# Minibinder mutations against cyclic pyranopterin monophosphate synthase

The site on bacterial cyclic pyranopterin monophosphate synthase posed a problem of mixed chemistry. A helix exposed valine and isoleucine side chains among polar and charged neighbours, with a loop and a strand alongside. A binder had to cover the hydrophobic surface while leaving the polar groups with partners or access to water.

All structures here were computational predictions, and all outcomes came from scoring their interfaces, with nothing measured.

Target sequence: MEKKLSHINASGNAEMVDVSEKQVSSRIAIASGRVLFPTEVYKELRQQDFLGKKGSIVQTAVIAGIQGVKKTSELIPLCHQINLTKIDVDIVPGDNQFLITCTVKCDGKTGVEMEALTGVSVAALTLYDMCKALSQDIVISTIQLERKSGGKNDYER

Starting 88-residue minibinder: ENDAVEILRNFLKDQGLSKKEQNALVKEFERIAAKLGGLTAENLAIFIMRLLVEAGKEHQIEFQYDLIGAFFGVDAEDIRRVAERARQ

Computed backbone of the complex, before any changes:
Amino acid sequence: MEKKLSHINASGNAEMVDVSEKQVSSRIAIASGRVLFPTEVYKELRQQDFLGKKGSIVQTAVIAGIQGVKKTSELIPLCHQINLTKIDVDIVPGDNQFLITCTVKCDGKTGVEMEALTGVSVAALTLYDMCKALSQDIVISTIQLERKSGGKNDYER
Amino acid sequence: ENDAVEILRNFLKDQGLSKKEQNALVKEFERIAAKLGGLTAENLAIFIMRLLVEAGKEHQIEFQYDLIGAFFGVDAEDIRRVAERARQ
């Protein structure tokens, strides 16, 4: 455990990362996640063309994910507020699951991986909420960073 | 990208429109909205409502007002009032 946790100062207290000396650059992050359904639940959703009682569950979850991205600094303590240039939340139906992908871009001094992860998380929670009457066995799974670039340390899974 | 444009594109994608169709309608929305005071939640609601009426999908209109209101932090009844007045 030789790497220091981010947001912890030398006294062991939380603090926001100081970015005043960093270069402004074009930055991108991509995160993904999955919402898993029992087979019979998924068949029912598919037969209803993924429409809930009042309207599209996919459309609702995409919009919620976008809101989550925009509100990341309100939800994750010590994250900077960032001016974003692109937010893309995509939800693809799959084999008894939804695959969620969130892509976020900014021109700024800090990466946007937390924004991308938050977008996926809020979209997943929204899918769960809209479908929970059908089953308590729905699982949010595998929320992970897929890629980030434009900062100090690029990453590709 | 502007929030209203994001929401419109997501709506069009959910309606099954091709990328070409999405792009054409986004451009039309931007053109109309520029004449009506901008890319606002209210102008978005009017545009989507008119698309749904034209498509014979009036049953979806109230859901879209709710969703637009939630996204922009505006009371859906205010969205409904403005859009339904424009519909008349």

The binder faced the target mainly through helices 1 and 4. Each mutant was made from, and compared with, the best design so far, called the working design.

## I7F

Ile7, on binder helix 1, lay against target Ile63 and was changed to phenylalanine. Predicted affinity increased greatly, and the mutant became the working design. Phe7 had the same partner, so the contacts alone did not explain the gain. The broader ring may have filled the space over Ile63 more completely.

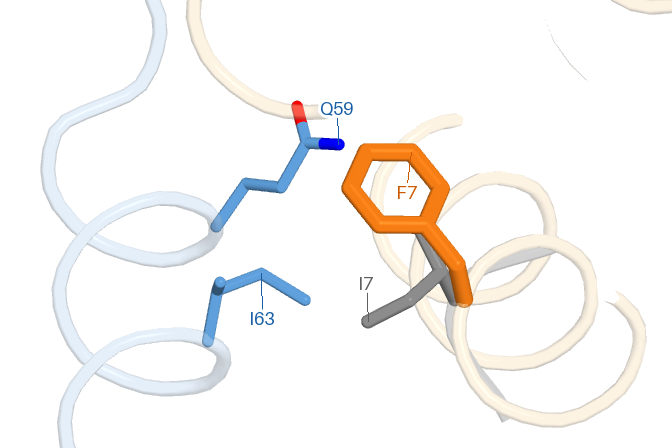
I7F near target Gln59 and Ile63, with the old side chain in gray, the new one in orange and target residues in blue. Here and below, any dashes link polar atoms that lie close in one sampled model; the text counts only contacts that most of the models share.

## F11Q+F63L+L67E

Three hydrophobic binder residues changed together: Phe11 had grazed target Gln59, Phe63 had rested on target Lys54 and Gly55, and Leu67 had covered target Gln59 and Thr60. The mutant scored far below the working design. It could not be placed reliably on the target. Putting a charge at position 67 was a plausible cause, although the mutations could not be separated.

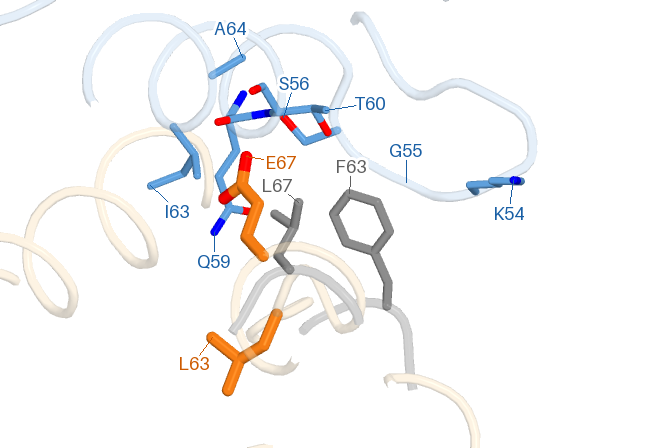
F63L and L67E overlaid on the working design's pose, near target Lys54, Gly55, Gln59, Thr60 and Ile63.

## F71D

Aspartate replaced Phe71 of binder helix 4, whose ring had spanned target Ile63, Ile66 and Gln67. The predicted effect was strongly negative, and Phe71 stayed. No dependable binding arrangement emerged, probably because a short carboxylate could not cover the isoleucines and was costly to remove from water.

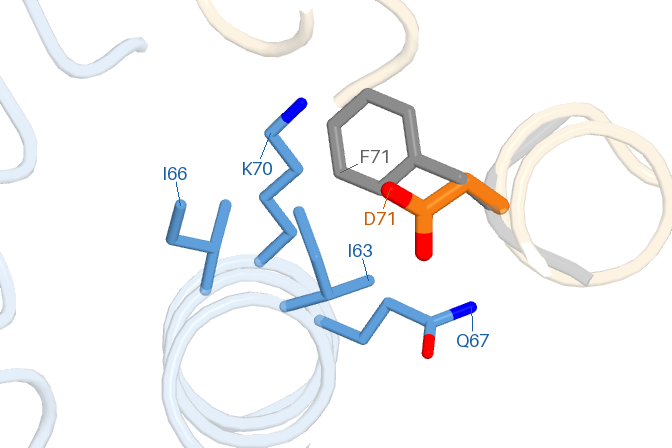
F71D overlaid on the working design's pose, beside target Ile63, Ile66, Gln67 and Lys70.

## F7P+K13R+F63M

In the working design, Phe7 touched target Ile63, Lys13 formed a salt bridge with target Asp90, and Phe63 met the target loop at Lys54 and Gly55. With all three replaced, the binder was predicted to bind much more weakly. Its position on the target was uncertain. Proline was a natural suspect, since it removed the ring and could distort helix 1, but it was not tested alone.

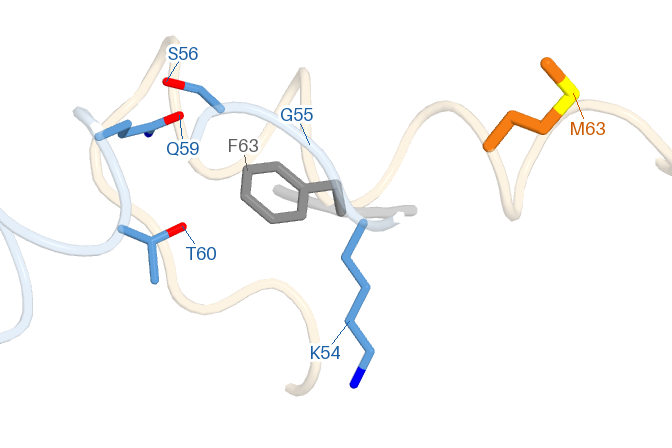
F63M overlaid on the working design's pose, near target Lys54, Gly55, Ser56, Gln59 and Thr60.

## F63N

Binder Phe63, which leaned from helix 4 onto target Lys54 and Gly55, became asparagine. Predicted affinity decreased, so the mutation was dropped. Asn63 only brushed target Ser56. The small amide apparently gave up the ring's coverage of the loop without finding a hydrogen bond in return.

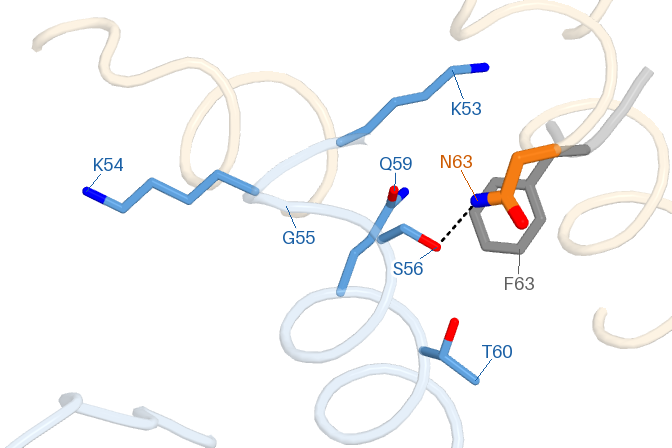
F63N beside target Lys53 through Ser56, Gln59 and Thr60.

## E6I+N10V+F63H

Binder Glu6 had touched target Ile66 and paired with target Lys70, Asn10 had sat against target Val62, and Phe63 had covered target Lys54 and Gly55. The predicted effect of replacing them was positive, and all three mutations joined I7F in the working design.

Ile6 lost the salt bridge and only skimmed Ile66, while Val10 reached target Ile63 as well as Val62. His63 kept the loop contacts and added hydrogen bonds to the target's Lys54 backbone and Thr60. Valine plausibly suited the hydrophobic patch, and histidine offered a flat ring with polar nitrogens, but the gain could be assigned only to the set.

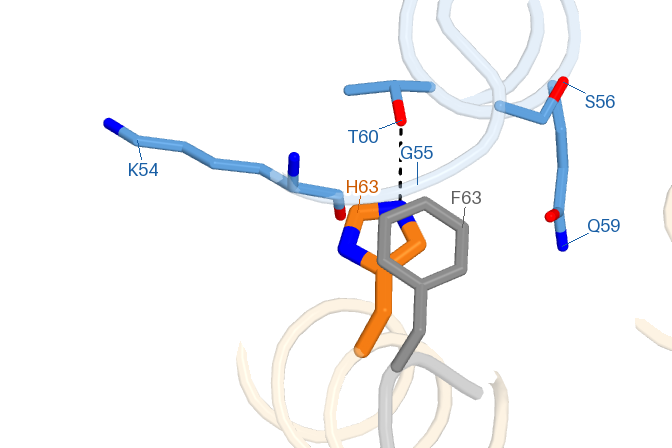
F63H with target Lys54, Gly55, Ser56, Gln59 and Thr60.

## D3E+F7L+K13R

This mutant altered binder Asp3 and Lys13, the salt-bridge partners of target Lys70 and Asp90, along with Phe7 over target Ile63. It scored below the working design and was set aside.

Glu3 still paired with Lys70, and Arg13 switched to target Asp88 and the backbone of target Val89. Leu7 made no consistent contact with the target. Loss of the ring was a likely cause, in keeping with I7F, though the other mutations may have contributed.

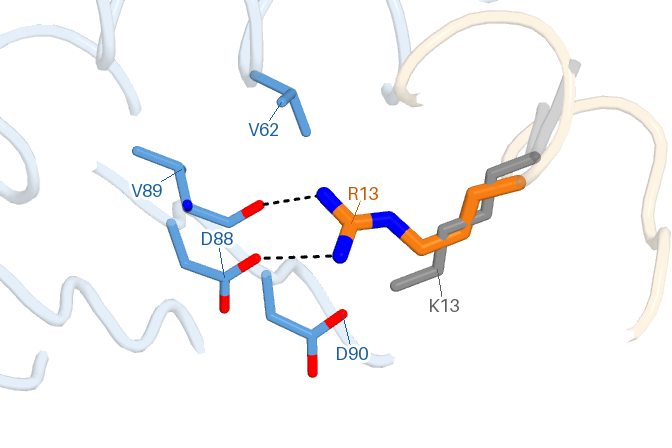
K13R near target Val62, Asp88, Val89 and Asp90.

## N23D

Asn23, on binder helix 2, had no lasting contact with the target and was changed to aspartate. Predicted affinity was essentially unchanged, and the working design kept asparagine. Asp23 found no partner either, so the added charge was probably too remote to matter.

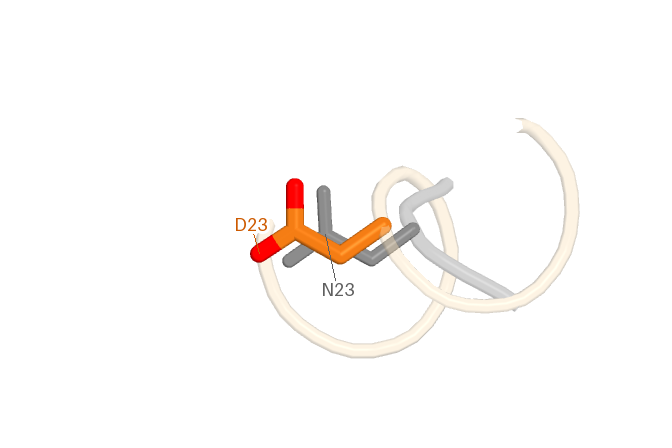
N23D, with no target residue close enough to be drawn.

## D14Q

Glutamine replaced binder Asp14, which had hydrogen-bonded to target Ser56 and rested against target Gln59. The mutant was predicted to bind more weakly and was not kept.

Gln14 preserved both interactions and also touched target Val58, but the backbone hydrogen bond between binder Phe71 and target Gln67 disappeared. The longer side chain may have shifted the binder, trading a local contact for a poorer fit elsewhere.

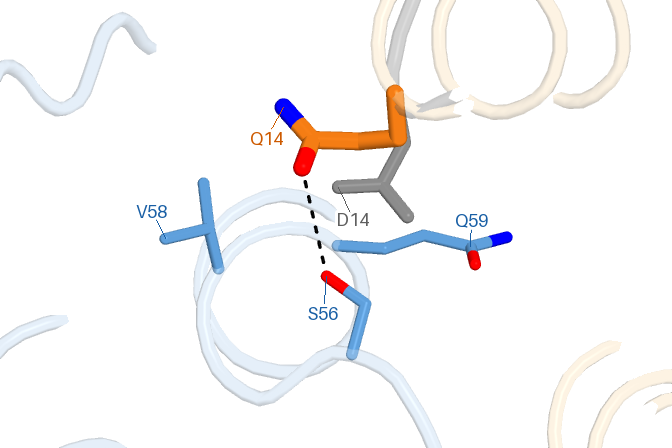
D14Q beside target Ser56, Val58 and Gln59.

## V10A

Binder Val10, nestled against target Val62 and Ile63, was shortened to alanine. The predicted effect was negative, and valine remained. Ala10 scarcely reached either residue, and binder Leu67 also lost contact with Ile63. Valine's branches seemed to support the fit of both binder helices around this patch.

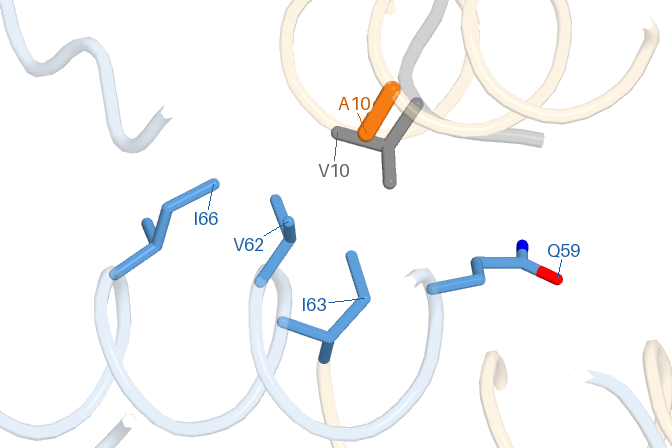
V10A facing target Gln59, Val62, Ile63 and Ile66.

## F7D+V10I+D14S

These mutations ran along binder helix 1, where Phe7 had met target Ile63, Val10 had met target Val62 and Ile63, and Asp14 had engaged target Ser56 and Gln59. Predicted affinity decreased sharply. The modelled complex was too uncertain to give contacts. A carboxylate beside Ile63 was a likely liability, and the result left open whether Ile10 or Ser14 would be tolerated alone.

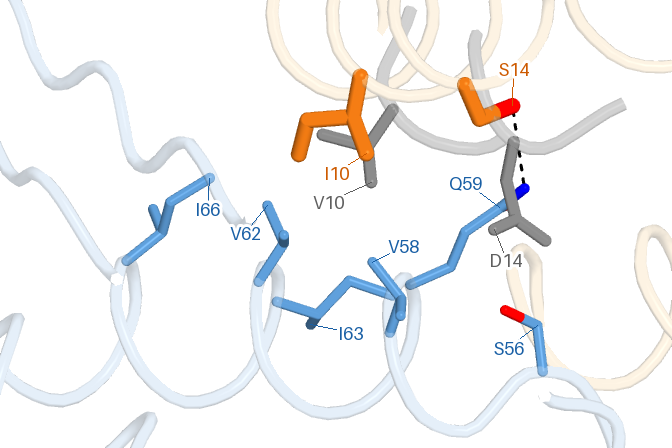
V10I and D14S near target Ser56, Val58, Gln59, Val62, Ile63 and Ile66.

## F11I+K13L+L67S

Before these mutations, binder Phe11 lightly touched target Gln59, Lys13 paired with target Asp90, and Leu67 lay across target Gln59, Thr60 and Ile63. The mutant scored far below the working design, and no trustworthy placement was found. Removing both a salt-bridging charge and leucine's hydrophobic bulk could have accounted for this, and F11I might also have disturbed the binder's own packing.

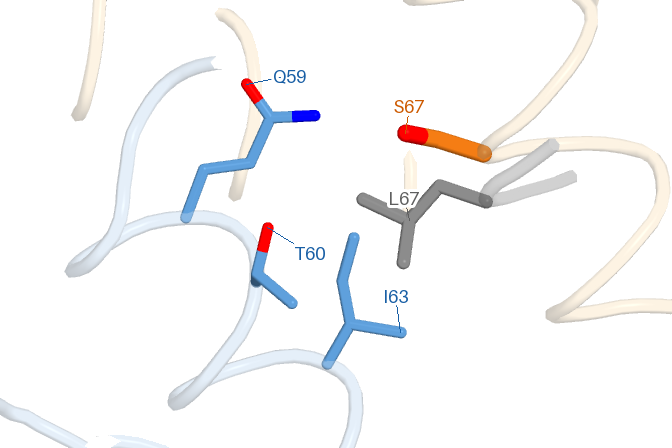
L67S opposite target Gln59, Thr60 and Ile63.

## V10M

Methionine took the place of binder Val10, against target Val62 and Ile63. A large decrease in predicted affinity followed, so Val10 stayed. Met10 retained both partners and added target Gln59, leaving the loss unexplained by contacts alone. Taken with V10A, this suggested a space of limited size, which alanine underfilled and methionine crowded.

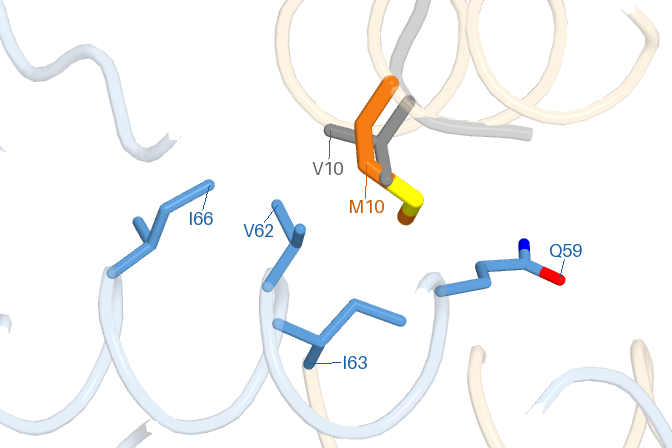
V10M with target Gln59, Val62, Ile63 and Ile66.

## F71A

Binder Phe71, here cut back to alanine, had covered target Ile63, Ile66 and Gln67 and made a backbone hydrogen bond to Gln67. The mutant was predicted to bind more weakly and was dropped. Ala71 kept only the hydrogen bond, which pointed to a contribution from the ring's packing. The penalty was milder than that of F71D in an earlier working design, perhaps because alanine brought no charge.

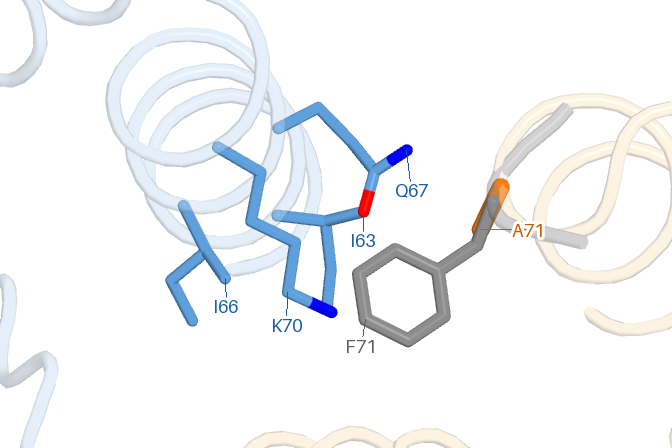
F71A beside target Ile63, Ile66, Gln67 and Lys70.

## I6P+K13R+Q64R

Binder Ile6 had made glancing contact with target Ile66, Lys13 had bridged to target Asp90, and Gln64 had hydrogen-bonded to target Gln59. Together, the mutations had a strongly negative predicted effect. No reliable complex was obtained. Proline may have disrupted helix 1, or Arg64 may have fitted poorly beside Gln59. K13R again came with other mutations, so its own effect remained unknown.

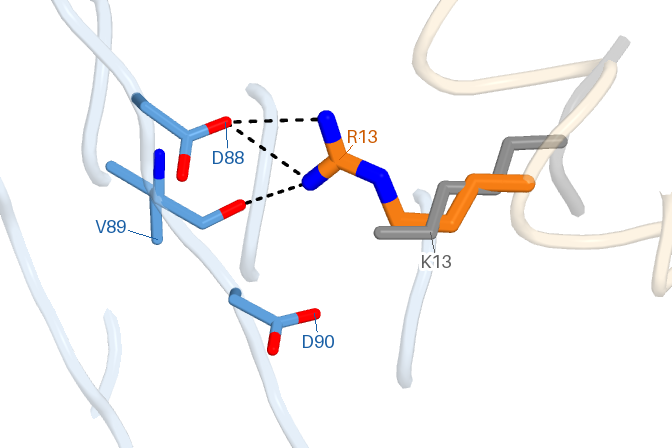
K13R beside target Asp88, Val89 and Asp90.

## D3Q+H63S+L67S

In the working design, Asp3 paired with target Lys70, His63 engaged target Lys54, Gly55 and Thr60, and Leu67 covered target Gln59, Thr60 and Ile63. The triple mutant scored far below it.

Gln3 made a hydrogen bond to Lys70 in place of the salt bridge. Ser63 merely grazed Lys54 and Gly55, Ser67 hardly reached Thr60, and binder Phe71 lost contact with target Ile66. The serines were probably too small to keep helix 4 seated, though the lost charge may also have mattered.

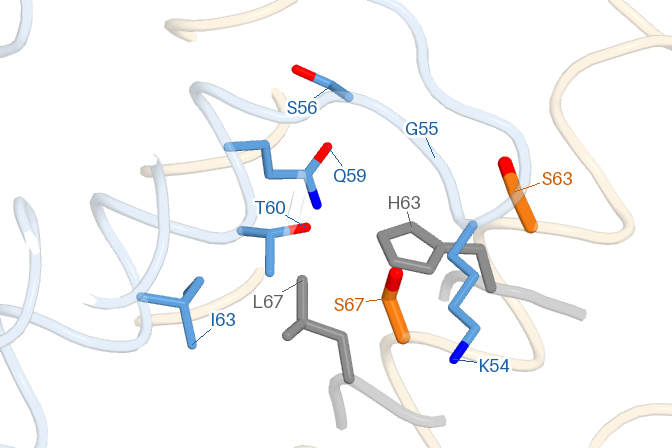
H63S and L67S near target Lys54, Gly55, Ser56, Gln59, Thr60 and Ile63.

## E6I+I7F+N10V+F63H

The best design overall combined I7F with E6I+N10V+F63H. It scored far above the starting design, and its interface was predicted with confidence.

Final sequence: ENDAVIFLRVFLKDQGLSKKEQNALVKEFERIAAKLGGLTAENLAIFIMRLLVEAGKEHQIEHQYDLIGAFFGVDAEDIRRVAERARQ

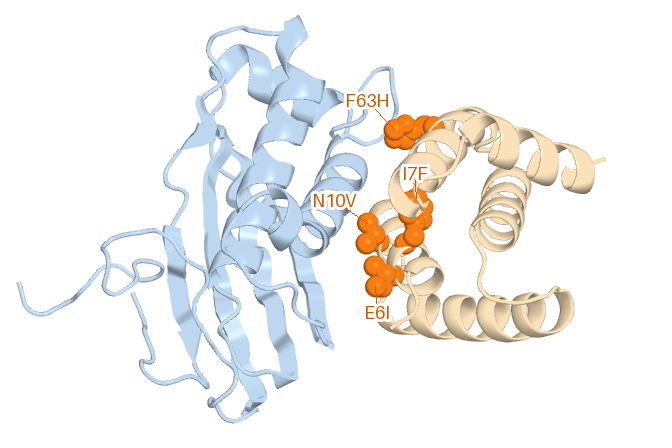
The whole final complex, with the target in pale blue, the binder in pale orange and side chains that differ from the start as orange spheres.

## What this target wanted from a binder

The predictions favored hydrophobic coverage centred on target Ile63, supplied by binder helices 1 and 4. That meant phenylalanine at positions 7 and 71, a compact valine at 10, and leucine at 67, although Leu67 was only ever changed alongside other residues. At binder position 63, they favored a ring against the target loop, with histidine also offering hydrogen bonds.

Around this centre, the best design paired binder Asp3 with target Lys70, Lys13 with target Asp90, Asp14 with target Ser56, and Gln64 with target Gln59. Only Asp14 among these was tested alone, and it was preferred to glutamine.

The predictions argued against alanine or aspartate at binder position 71, alanine or methionine at 10, and asparagine at 63. Combinations that put proline in helix 1, or polar side chains at 7 or 67, also scored poorly. Touching more target residues did not by itself increase predicted affinity.